The target is the Opioid growth factor receptor (OGFr) conserved domain-containing protein from Vibrio.

Target sequence: MKTVCQFMLGLEPDHKGRRIEQIWALDSFWLEYDHEYIQWLFPIDTPSRFHSHSPIACQSTQDYFCACEVLREAQLHSLGMMLDFFGMRFFGNSIVPKEDLNMRDHSWLKATDHNHLRISRIIRSLALLGQLELSQTFQMAMLKAAREQGEVNEETLGYWRQANLIEEMISE

Starting minibinder sequence: GGKMDFFKTMVKYMRRAPAQVVRDELAYAEWRFPSAEDKSARAFLRLILKELRIILPEAEAREAENQ

All structures and effects on binding described here are computed predictions, not measurements.

Step 1 makes the swaps F6Y/Y28M, which are expected to hurt binding. In the starting binder, F6 on helix 1 rests against target R18, L26 and W30, while Y28 on helix 2 lies on target Y33 and H35 and hydrogen-bonds to the Y33 backbone. Methionine cannot donate that bond, a plausible cost, but the variant has no reliable pose and the swaps cannot be separated.

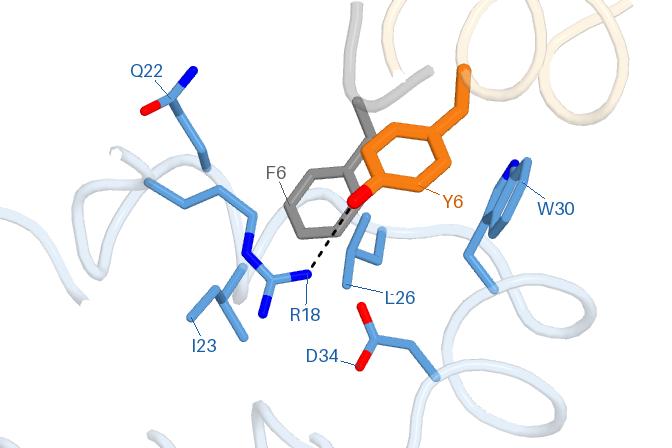
F6Y near target R18, L26 and W30, with the old side chain gray, the new one orange and target residues blue. Each close-up shows one of several predicted models, with close polar atoms joined by dashes; the text counts only contacts that most of the models share.

Step 2, T9V on helix 1, is predicted to hurt. Binder T9 leans on target R18. Valine is similar in size but lacks the hydroxyl, so polarity may matter here, although the variant cannot be placed with confidence.

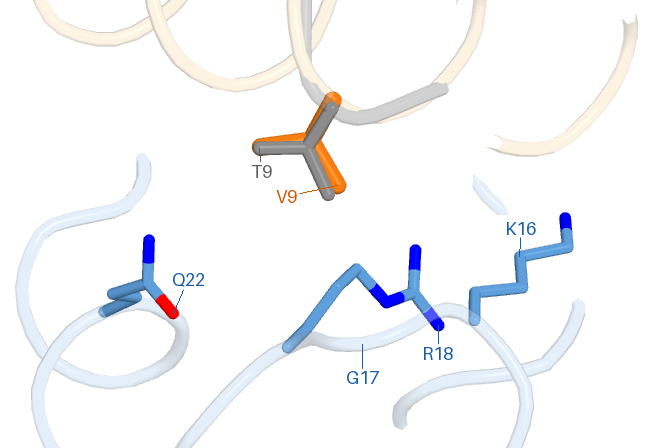
T9V laid onto the earlier pose, near target G17, R18 and Q22.

Step 3 tries T9W, and the expected effect is harmful. A large ring replaces the small side chain beside target R18, and no dependable pose emerges. Together with valine, this suggests that the site prefers something small and polar.

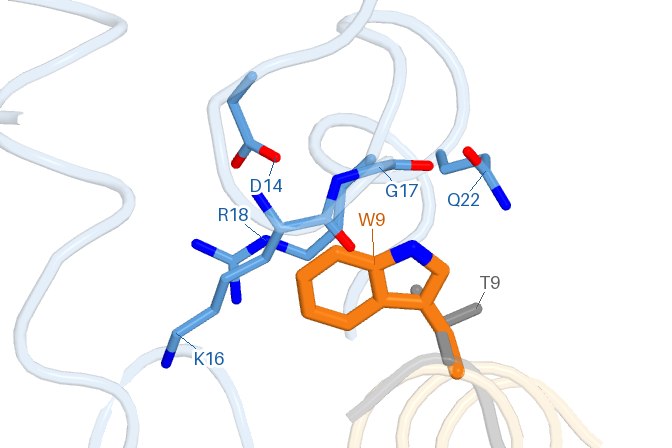
T9W overlaid on the earlier pose, beside target K16, R18 and Q22.

In step 4, E25F/A41K is expected to hurt. Binder E25 on helix 2 hydrogen-bonds to target Y33 and H35, despite the like charge of nearby target E36, and binder A41 on helix 3 touches target F29. Phenylalanine removes the repulsion but cannot make those bonds. With the new pose uncertain, either swap could be responsible.

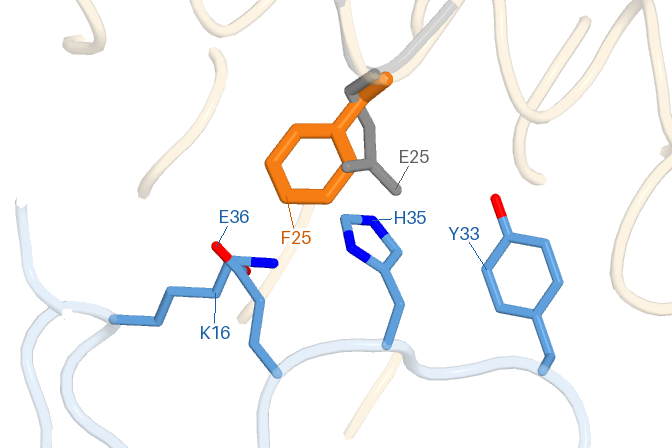
E25F laid onto the earlier pose, with target Y33, H35 and E36.

Step 5 pairs F6R/E25V, a combination predicted to hurt. Arginine would bring positive charge to where binder F6 meets target R18, and valine would give up the hydrogen bonds to target Y33 and H35. Both explanations are inferences, since the variant lacks a trustworthy pose.

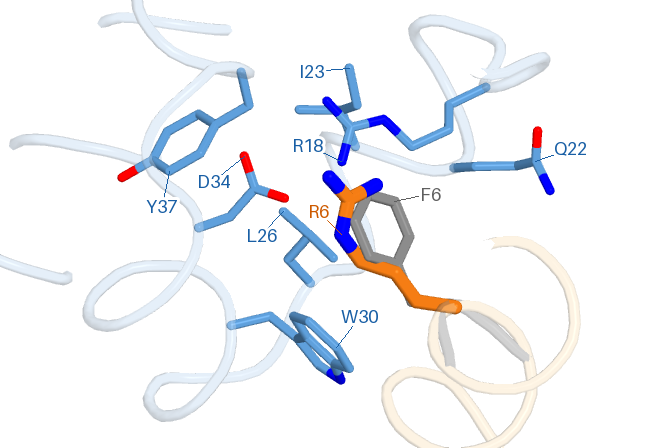
F6R overlaid on the earlier pose, among target R18, L26 and W30.

K3N/F7I, step 6, is expected to hurt. On helix 1, binder K3 lies along target D27, F29 and W30 and makes a backbone hydrogen bond to W30, which binder F7 only grazes. The shorter asparagine may cover less of this patch, but the modelled complex is too uncertain to tell.

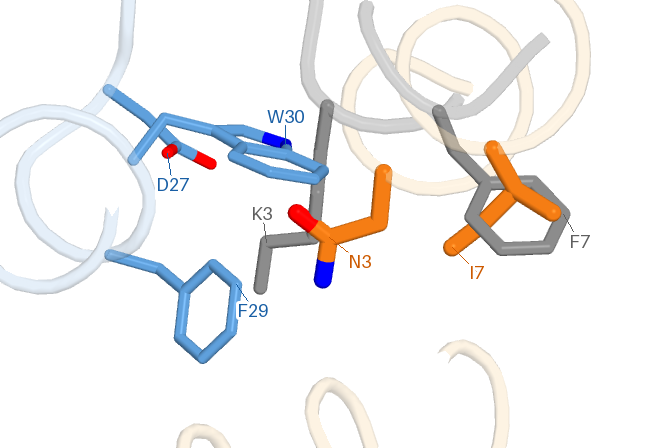
K3N/F7I laid onto the earlier pose, by target D27, F29 and W30.

Step 7 introduces K3L/Y28F, and predicted binding suffers. Leucine removes the positive charge near target D27, while phenylalanine keeps a ring but lacks the hydroxyl to bond with the target Y33 backbone. Either loss could matter, and no reliable pose settles the question.

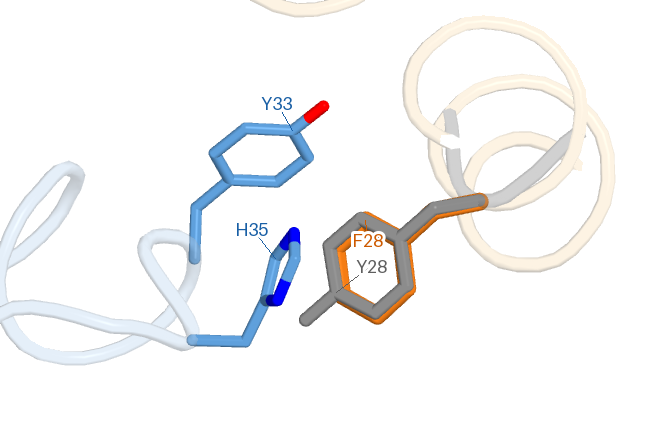
Y28F overlaid on the earlier pose, next to target Y33 and H35.

Step 8, Y13W/Y28T, is expected to hurt, so the starting design remains the running best. Binder Y13 on helix 1 sits against target H15 and K16. Tryptophan adds bulk there, and threonine at position 28 probably falls short of target Y33 and H35. The variant's placement is again unresolved.

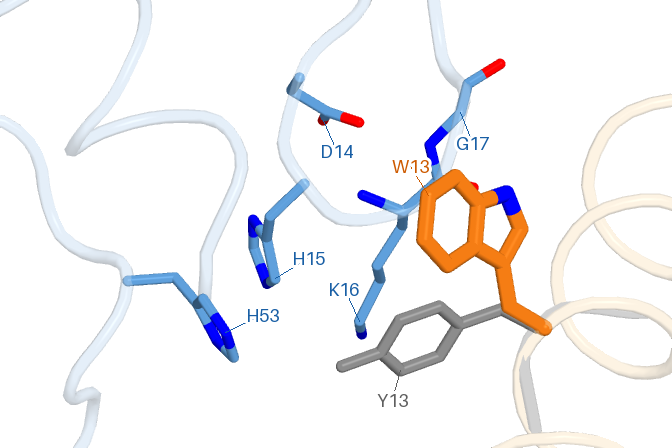
Y13W laid onto the earlier pose, near target H15, K16 and H53.

Step 9 makes K3R/R32F, which is expected to help greatly and becomes the running best. Binder R3 keeps the lysine's contacts and adds a salt bridge to target D27. On helix 2, binder R32 had a salt bridge to target E32 and hydrogen bonds to the E32 and Y33 backbone; F32 simply packs against both residues. Better charge pairing and an aromatic face for target Y33 may both contribute, but neither swap is tested alone.

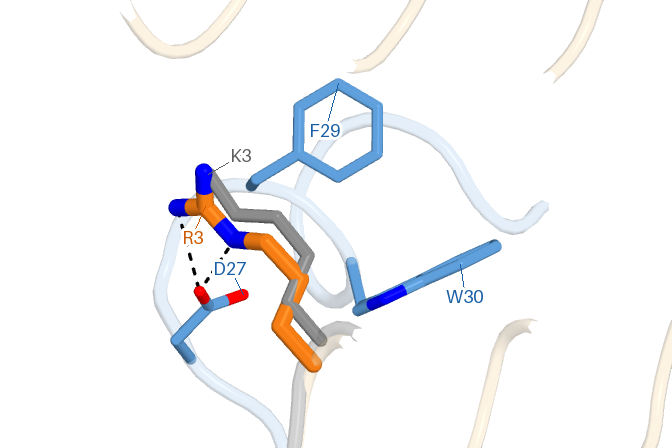
K3R with target D27, F29 and W30.

In step 10, I48F on helix 3 is predicted to hurt relative to this new running best. Binder I48 nestles against target F29 and W30, whereas F48 meets target Y33. Binder T9 and M10 gain contacts, but R3 and F44 lose target F29, and R3 loses its backbone bond to target W30. The larger ring seems to unsettle the packing around it.

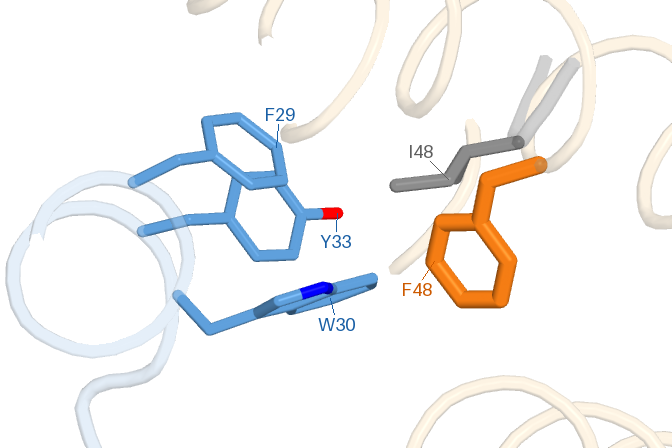
I48F beside target F29, W30 and Y33.

Step 11, A41E, is expected to make little difference and is not kept. Glutamate touches target F29 just as alanine does, suggesting that there is room for a longer side chain but no partner for its charge.

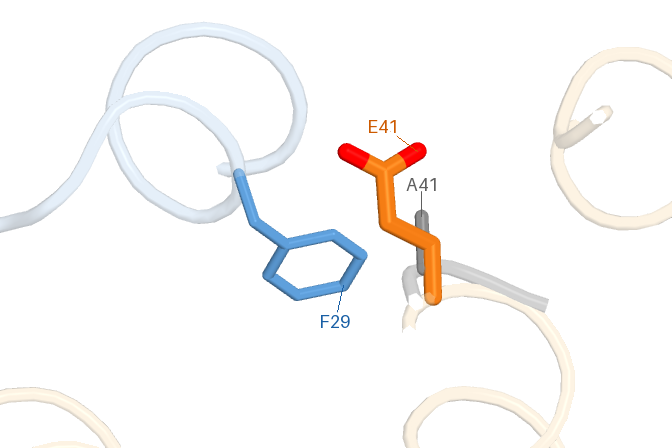
A41E next to target F29.

Step 12 tries L45K/I48M, which is expected to hurt badly. On helix 3, binder L45 covers target F29 and Y33, and I48 covers target F29 and W30. The variant adopts a different pose, with K45 against target F91 and M48 making no lasting contact. Burying a charge on the aromatic patch is probably costly, though methionine may share the blame.

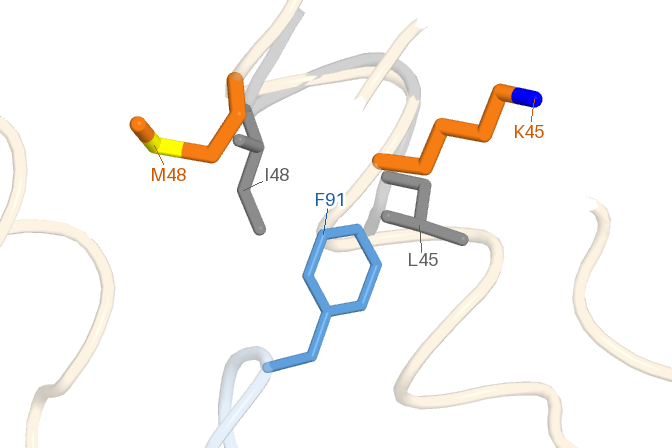
L45K/I48M near target F91, with the old binder laid onto the new pose.

With step 13 comes M14Y on helix 1, which is predicted to help and is carried forward. Binder M14 only brushes target K16, whereas tyrosine hydrogen-bonds to it. A rigid side chain with a polar tip appears to suit this target loop.

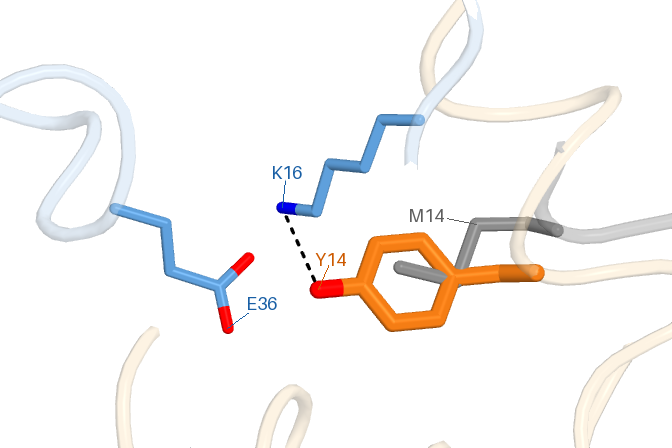
M14Y with target K16 and E36.

Step 14, V21E on helix 2, is expected to help and joins the running best. Valine has no consistent partner on the target. Glutamate reaches target H53 with a hydrogen bond, and binder Y13 now bonds to the same histidine, so the gain likely comes from anchoring this loop through both helices.

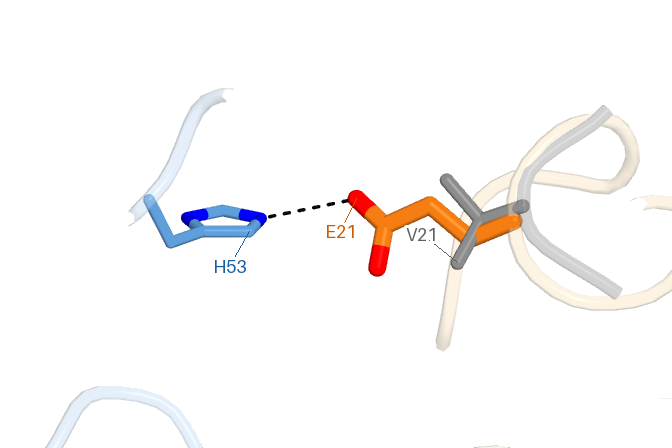
V21E beside target H53.

Step 15 combines Y28S/F44H and is predicted to hurt severely. Serine loses the bond to the target Y33 backbone and scarcely reaches that residue. On helix 3, binder F44 spans target F29 and W30, but histidine retains only F29. Binder R3 and T9 also lose packing, suggesting that one or both original rings help seat the whole binder.

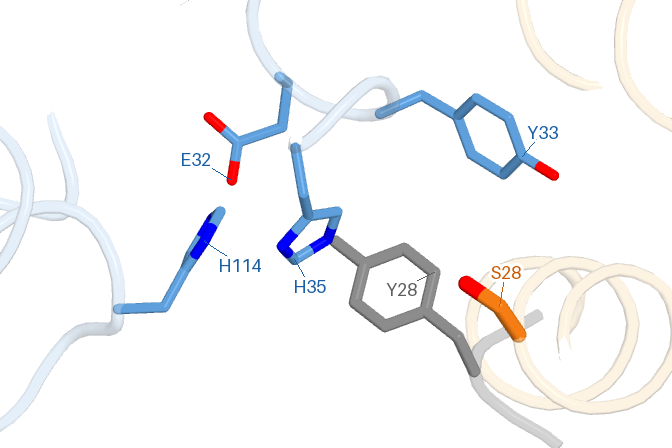
Y28S among target E32, Y33, H35 and H114.

In step 16, F7Y/E37K leaves expected binding about the same, and the running best stands. Binder F7 now packs against target W30, a contact that tyrosine nearly loses. In a binder loop, K37 bonds to the backbone of target D105, where E37 had no stable contact. The effects may cancel, or both may be small.

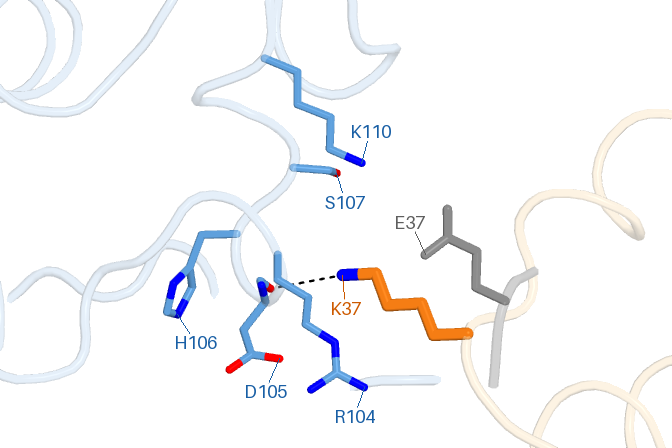
E37K near target R104, D105 and H106.

F7I/A29F, step 17, is expected to hurt substantially. Isoleucine loses target W30, and binder position 29 on helix 2 trades target Y33 for H35. The pose shifts: binder F6 picks up target F29, Y33 and D34, while R3 loses its salt bridge and backbone bond. A ring may not fit where alanine sat, although the swap at position 7 could also contribute.

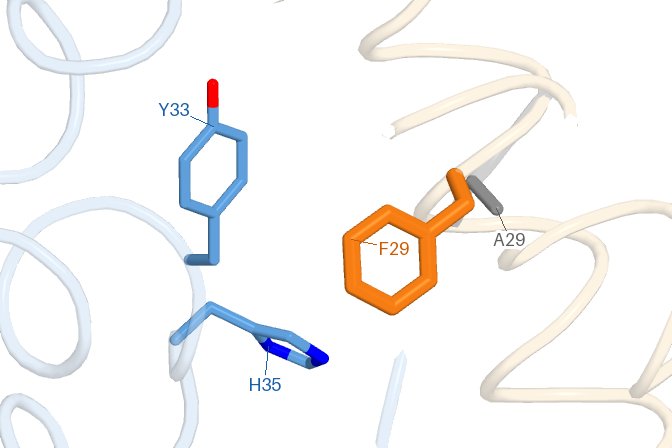
A29F by target Y33 and H35, with the old binder laid onto the new pose.

Step 18 makes F6D/S35M, which is expected to help, and both swaps are kept. Binder D6 still meets target L26 and W30 but drops the phenylalanine's contact with target Q22. Position 35 on helix 2 has no persistent target contact before or after. These contacts do not explain the gain.

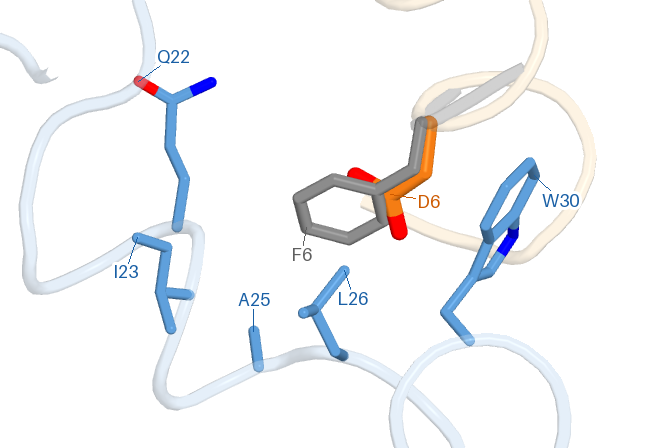
F6D with target Q22, L26 and W30.

Step 19, Y28H/A36S, is predicted to be roughly neutral and is not adopted. Histidine preserves the packing on target Y33 and H35 and the bond to the Y33 backbone, so a ring that donates a hydrogen bond seems sufficient. Binder loop position 36 still has no regular partner, while binder W31 gains contact with target H114.

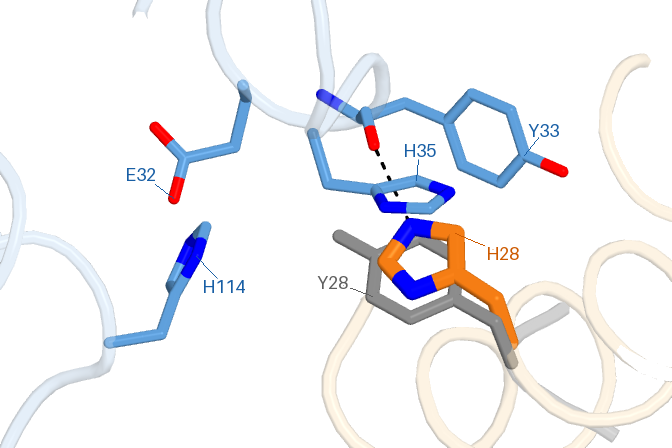
Y28H among target E32, Y33, H35 and H114.

The overall best design carries K3R/F6D/M14Y/V21E/R32F/S35M. It has a confidently modelled interface and is predicted to bind far better than the start.

Final sequence: GGRMDDFKTMVKYYRRAPAQEVRDELAYAEWFFPMAEDKSARAFLRLILKELRIILPEAEAREAENQ

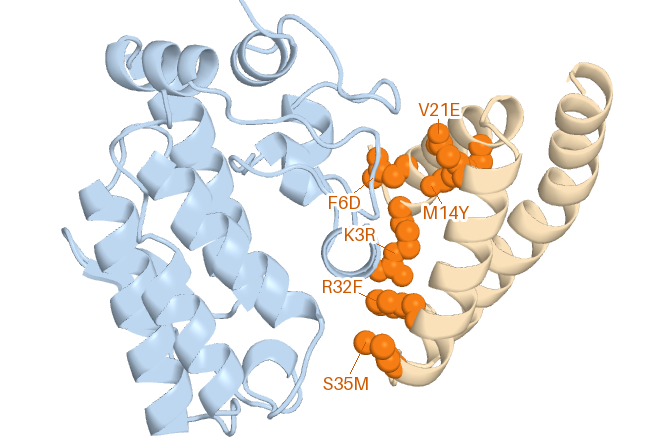
The whole final complex, with the target pale blue, the binder pale orange and side chains that differ from the start as orange spheres.

The predictions favor a binder that covers target F29, W30 and Y33 with closely fitting nonpolar side chains: F7 and M10 on helix 1, A29 and F32 on helix 2, and F44, L45 and I48 on helix 3. Around this core, they favor arginine at binder position 3 to pair with target D27, a hydrogen-bonding ring at 28 for the target Y33 backbone, and E25 bonded to target Y33 and H35. The target's loops suit polar partners, with binder T9 at R18, Y14 at K16, and Y13 and E21 at H53. Binder position 41 accepts alanine or glutamate, and position 6 accepts aspartate, at least alongside M35.

The predictions disfavor valine or tryptophan at binder position 9 and phenylalanine at 48. On the weaker evidence of paired swaps, they also argue against charge at 45, bulk at 29, hydrophobic replacements at 25, isoleucine at 7, histidine at 44, and losing either the ring or the hydrogen bond at 28.